# Mutating an antibody Fv against a DUF2283 protein

The target is a DUF2283 domain-containing protein from Hyphomicrobiales, possibly one domain of a longer chain. Its site spans several strands and adjoining loops, mixing charged side chains with hydrophobic patches.

Target sequence: MKTHYDPEADALYLRFADSTVAESEEVRPSVVFDFDAEGRIIAVEILDASEQLASGVHLRAFVAVAA

Starting Fv: VH: QVQLVQSGAEVKKPGASVKVSCKASGYTVRAYYDHWVRQAPGQGLEWMGYIVSRTGNTKYAQNFQDRVTMTRDTSISTAYMELSRLRSDDTAVYYCARAPFGGEYFYAFAYWGQGTTVTVSS VL: DIVMSQSPSSLSASVGDRVTITCKSSQSVYNSDYDLNLLAWYQQKPGKSPKLLIYWGSNLASGVPDRFSGSGSGTDFTLTISSLQPEDFATYYCQQGESPITFGQGTKLEIK

Every structure and binding change here was predicted by a computational model, and none was observed experimentally. Antibody residues are labelled heavy or light and numbered sequentially along each chain. Each round mutated the best design so far, called the template.

Initially, heavy Phe101 in CDR-H3 lay against target His4, Asp6, Ala11, Leu12, Tyr13 and Glu45. Heavy Arg30 in CDR-H1 formed salt bridges with target Asp34 and Glu45, while light Tyr34 in CDR-L1 hydrogen-bonded to target His4.

## Round 1: heavy Gly102Tyr and Gly103Tyr

Predicted binding was essentially unchanged by these CDR-H3 mutations, and the template stayed. Heavy Tyr102 packed against target Tyr13, but heavy position 103 lost its backbone hydrogen bonds to target Tyr13 and Arg15. Gains and losses may have cancelled.

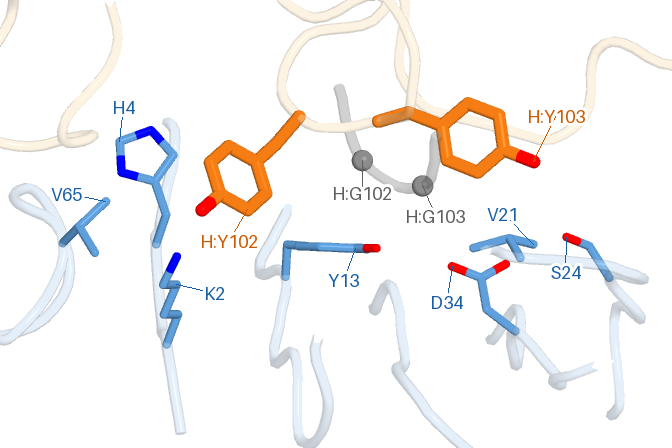
Heavy Gly102Tyr and Gly103Tyr near target Tyr13 and Val21, with old side chains gray, new ones orange and target residues blue. These views use one predicted model apiece and draw its polar contacts as dashes; a bond that most other predictions lack is treated as absent in the text.

## Round 2: heavy Gly103Lys, light Tyr34Arg and Ser99Ile

Predicted affinity decreased sharply, and the model could not place this variant reliably. Light Ser99 had only grazed the target, so losing the light Tyr34 ring beside target His4, or putting lysine near target Arg15, seemed likelier causes.

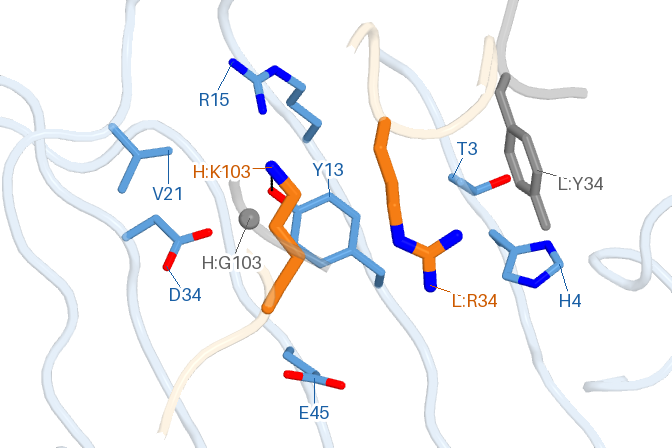
Heavy Gly103Lys and light Tyr34Arg near target His4, Tyr13 and Arg15.

## Round 3: heavy Ala31Val, light Glu98Tyr

This pair was predicted to boost binding greatly and became the template. Heavy Val31 kept alanine's backbone hydrogen bond to target Glu45 and added packing against target Ala11 and Leu47. In CDR-L3, light Tyr98 settled against target Val65 and Ala66, where glutamate had made little contact. Both plausibly covered more hydrophobic surface, though neither was tested alone.

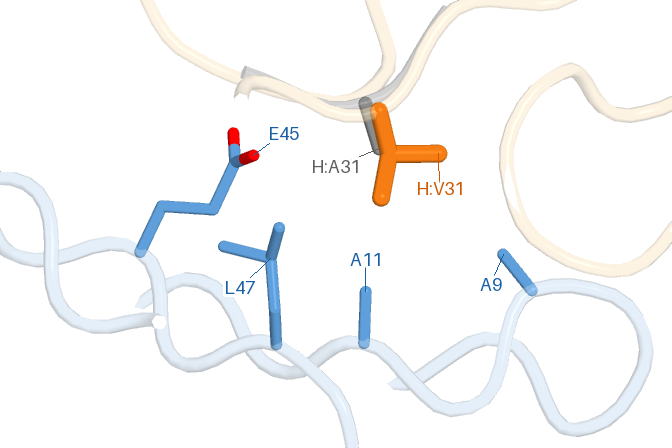
Heavy Ala31Val beside target Ala11, Glu45 and Leu47.

## Round 4: heavy Phe106Leu, light Tyr34Lys

By the model, this variant was much less likely to bind. Heavy Leu106 still reached target His4 but no longer Tyr13. Light Lys34 kept the backbone bond to target Lys2, yet lost tyrosine's hydrogen bond to target His4 and its packing against Lys2 and Thr3. The rings apparently covered this strand surface better.

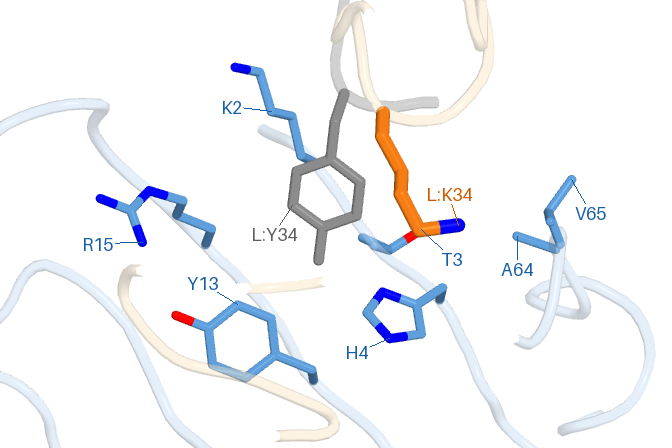
Light Tyr34Lys beside target Lys2, Thr3 and His4.

## Round 5: heavy Phe101Val, Phe106Asp and Tyr107Asn

Predicted binding was severely reduced, and no dependable complex emerged. Three CDR-H3 rings disappeared together, probably stripping packing from around target His4, Tyr13, Ala66 and Ala67.

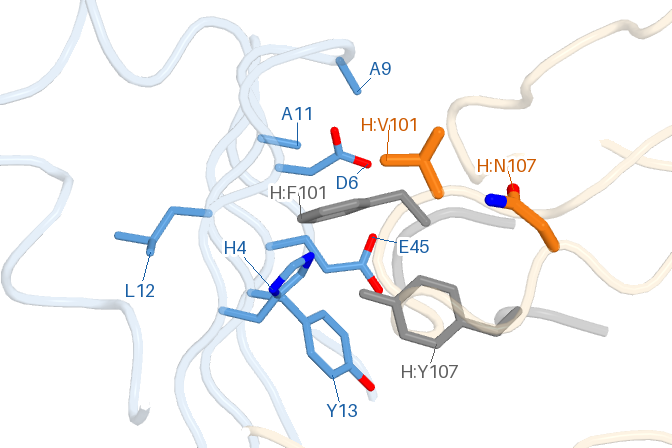
Heavy Phe101Val and Tyr107Asn with target His4, Ala11 and Tyr13.

## Round 6: heavy Val31Tyr and Gly103Gln, light Asn31Lys

These mutations were predicted to diminish binding greatly, leaving the pose uncertain. All three enlarged side chains. Tyrosine may have overfilled the space valine occupied by target Ala11 and Leu47, but its effect was not isolated.

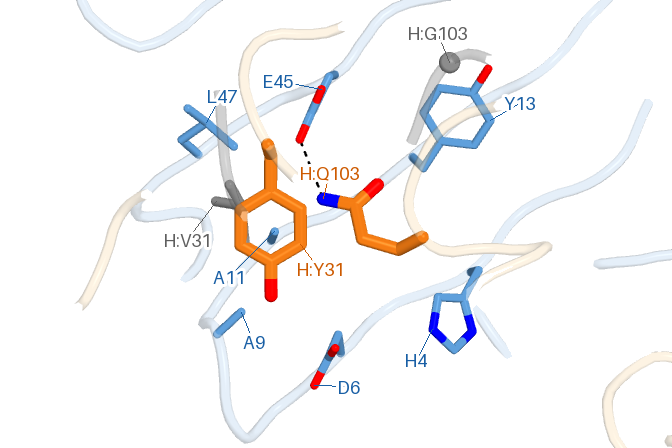
Heavy Val31Tyr and Gly103Gln near target Ala11, Tyr13 and Leu47.

## Round 7: heavy Tyr50Phe, light Tyr34Arg

A large decrease in predicted affinity followed, without a trustworthy structure. Heavy Tyr50 in CDR-H2 had only brushed target Glu8, making the well-connected light Tyr34 the likelier loss. Arginine might also have been unwelcome near positively charged target Lys2.

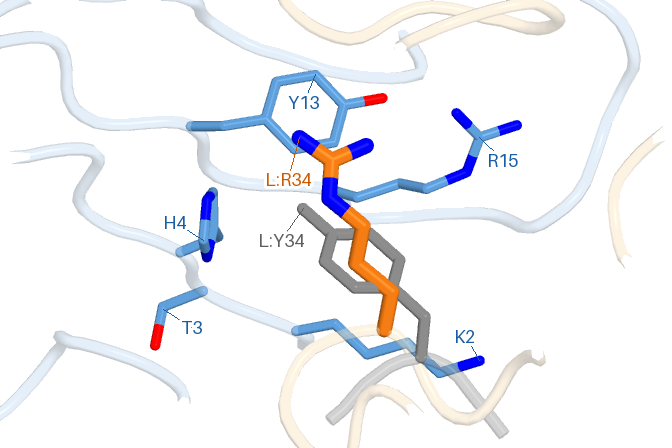
Light Tyr34Arg near target Lys2, His4 and Arg15.

## Round 8: heavy Arg30Asn and Tyr107Val

The model rated this pair far less likely to bind and found no convincing placement. Neutral asparagine could not reproduce arginine's salt bridges to target Asp34 and Glu45, while valine offered less surface to target Ala66 and Ala67. Either could have mattered.

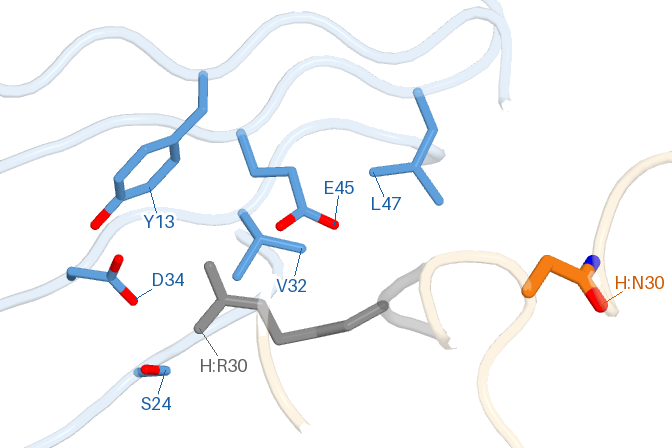
Heavy Arg30Asn, overlaid on the template's pose, near target Ser24, Asp34 and Glu45.

## Round 9: heavy Gly102Arg, light Tyr34Phe

Predicted binding was strongly reduced, with the geometry unresolved. Phenylalanine kept the ring but lacked the hydroxyl for bonding to target His4. Arginine may also have disturbed the backbone bond between heavy Gly102 and target Glu45.

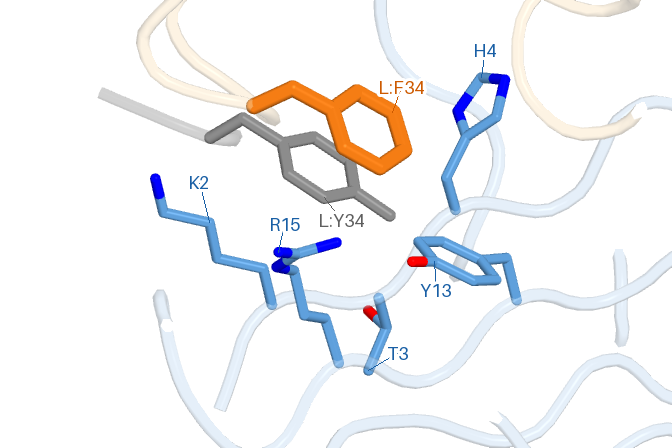
Light Tyr34Phe beside target Lys2, Thr3 and His4.

## Round 10: heavy Gly103Tyr and Tyr107Gln, light Tyr34Arg

Predicted affinity decreased steeply, and the modelled complex was unreliable. Heavy Gly103Tyr had been tolerated in round 1's combination, so suspicion fell more on removing the tyrosines facing target His4 and Ala66.

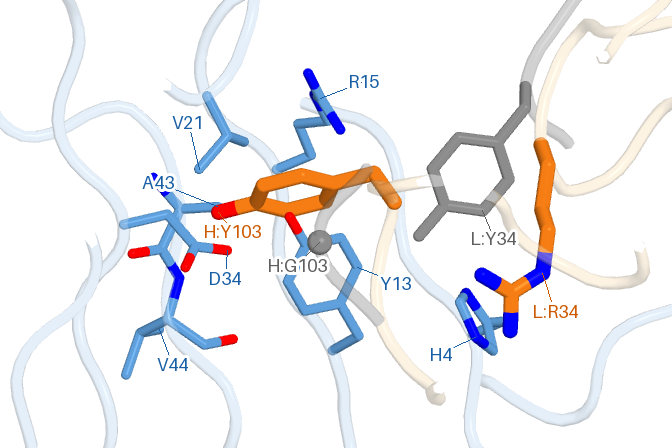
Light Tyr34Arg and heavy Gly103Tyr, overlaid on the template's pose, near target His4, Tyr13 and Arg15.

## Round 11: heavy Tyr107Arg

Heavy Tyr107Arg alone was predicted to diminish binding drastically. The tyrosine had rested against target Ala66 and Ala67, small nonpolar residues that presumably suited a ring better than a flexible, charged chain. The variant gave no reliable pose for checking that explanation.

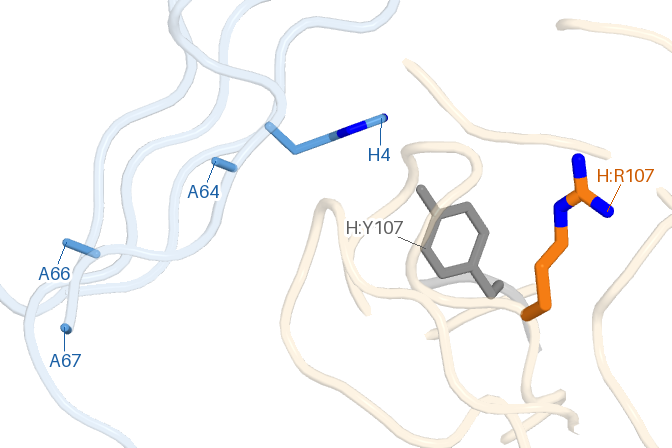
Heavy Tyr107Arg near target His4, Ala66 and Ala67.

## Round 12: heavy Glu104Asp

Predicted binding was improved by heavy Glu104Asp, which joined the template. At this CDR-H3 position, aspartate retained the salt bridge to target Arg15 and both the packing and hydrogen bond to target Val21, while packing against target Thr20 dropped away. No new contact explained the gain; perhaps the shorter side chain gave up less freedom in the complex.

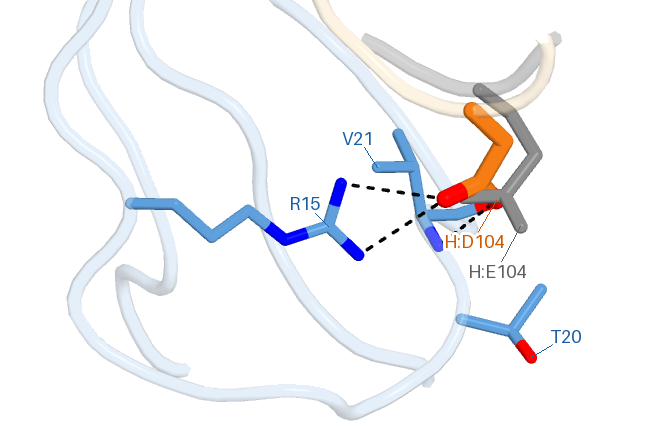
Heavy Glu104Asp beside target Arg15, Thr20 and Val21.

## Round 13: heavy Phe101Leu and Gly102Phe

This pair made binding far less likely, by the model, and left the docking uncertain. A ring added next door apparently could not replace the broad contacts of heavy Phe101, and may itself have crowded the loop.

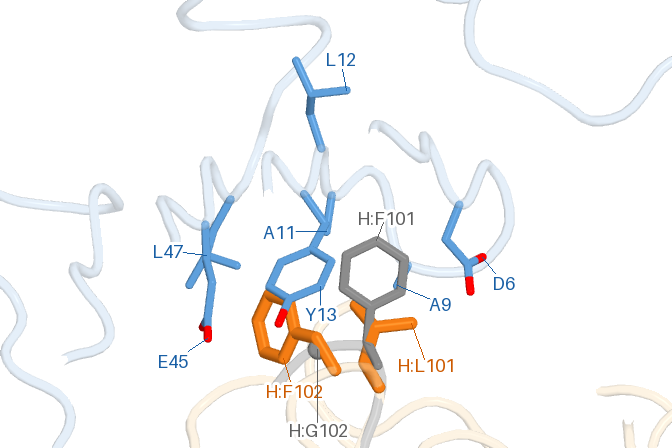
Heavy Phe101Leu and Gly102Phe near target Ala11, Tyr13 and Glu45.

## Round 14: heavy Phe101Leu, light Asp33Asn

Predicted affinity decreased with these mutations. Heavy Leu101 kept its backbone bond to target His4 and packed against His4 and Ala11, but lost target Asp6, Leu12, Tyr13 and Glu45. Light Asn33 gained a hydrogen bond to the backbone of target Thr3, seemingly too little to compensate.

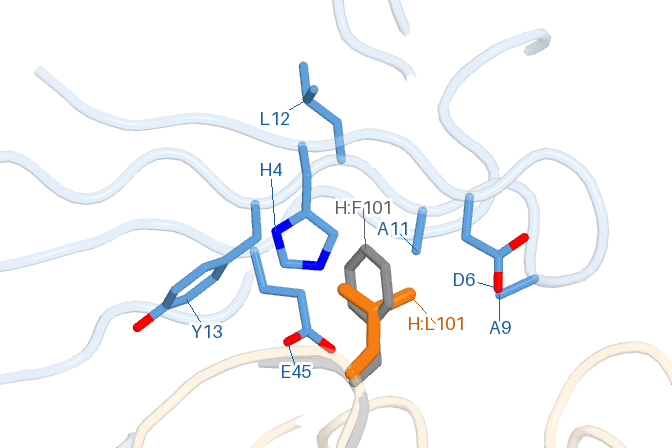
Heavy Phe101Leu among target His4, Asp6, Ala11 and Tyr13.

## Round 15: heavy Val29Pro and Phe106Met, light Gly97Ser

Together these were predicted to boost binding, and all were carried forward. Like their predecessors, heavy Pro29 touched target Glu26 and heavy Met106 touched target His4, while light Ser97 made no consistent contact. Elsewhere, heavy Tyr50 and Tyr107 gained hydrogen bonds to target Glu8 and His4 respectively, and heavy Gly103 lost its bond to target Arg15. The benefit may have come indirectly, through loop shape.

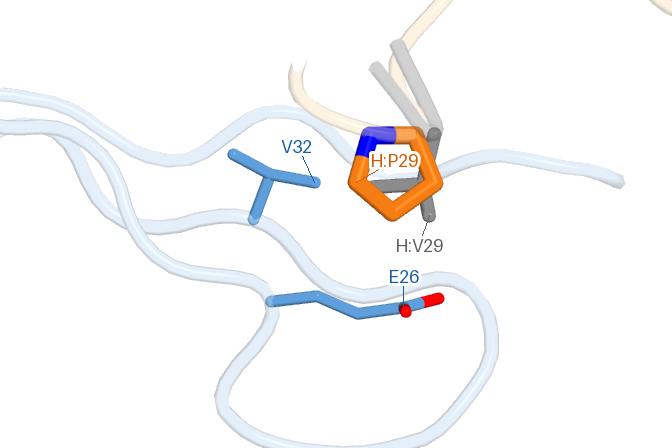
Heavy Val29Pro beside target Glu26 and Val32.

## Round 16: heavy Arg30Asn and Phe101Leu

Predicted binding was greatly reduced, so the template stayed. Heavy Asn30 made hydrogen bonds in place of the salt bridges to target Asp34 and Glu45, and no longer reached target Ser24 or Val32. Packing by heavy Leu101 shrank to target Ala11 and Tyr13. Lost charge pairing and lost surface probably both contributed.

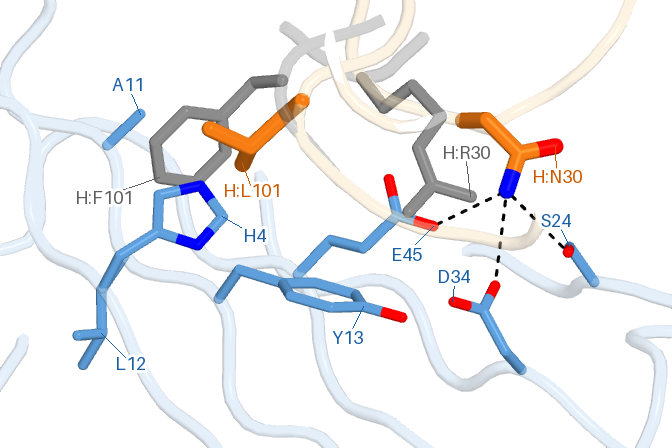
Heavy Arg30Asn and Phe101Leu near target Tyr13, Asp34 and Glu45.

## The resulting design

The best design came from round 15 and was predicted to bind far better than the start. It carried heavy Val29Pro, Ala31Val, Glu104Asp and Phe106Met, plus light Gly97Ser and Glu98Tyr.

Final Fv: VH: QVQLVQSGAEVKKPGASVKVSCKASGYTPRVYYDHWVRQAPGQGLEWMGYIVSRTGNTKYAQNFQDRVTMTRDTSISTAYMELSRLRSDDTAVYYCARAPFGGDYMYAFAYWGQGTTVTVSS VL: DIVMSQSPSSLSASVGDRVTITCKSSQSVYNSDYDLNLLAWYQQKPGKSPKLLIYWGSNLASGVPDRFSGSGSGTDFTLTISSLQPEDFATYYCQQSYSPITFGQGTKLEIK

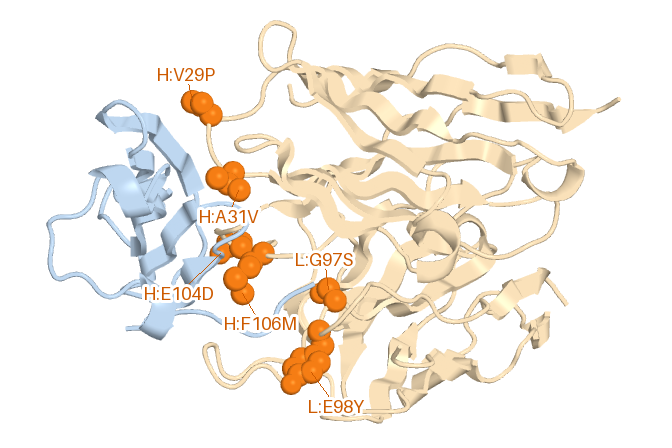
The final complex, with the target pale blue, the binder pale orange and side chains differing from the start as orange spheres.

## What this target wants from a binder

The predictions favored aromatic side chains around target His4 and Tyr13: phenylalanine at heavy 101 and hydrogen-bonding tyrosines at heavy 107 and light 34. They also favored complementary charges, with arginine at heavy 30 facing target Asp34 and Glu45, and aspartate at heavy 104 facing target Arg15. Heavy Arg54 paired with target Asp48 but was never varied. Valine at heavy 31 and tyrosine at light 98 were favored together, covering nonpolar patches at target Leu47 and Val65.

The model disfavored variants that shrank heavy Phe101, neutralized heavy Arg30, or replaced heavy Tyr107 or light Tyr34. Every variant introducing lysine or arginine also fared much worse. Only heavy Tyr107Arg and Glu104Asp were tested singly, so the other preferences remain inferences from combinations.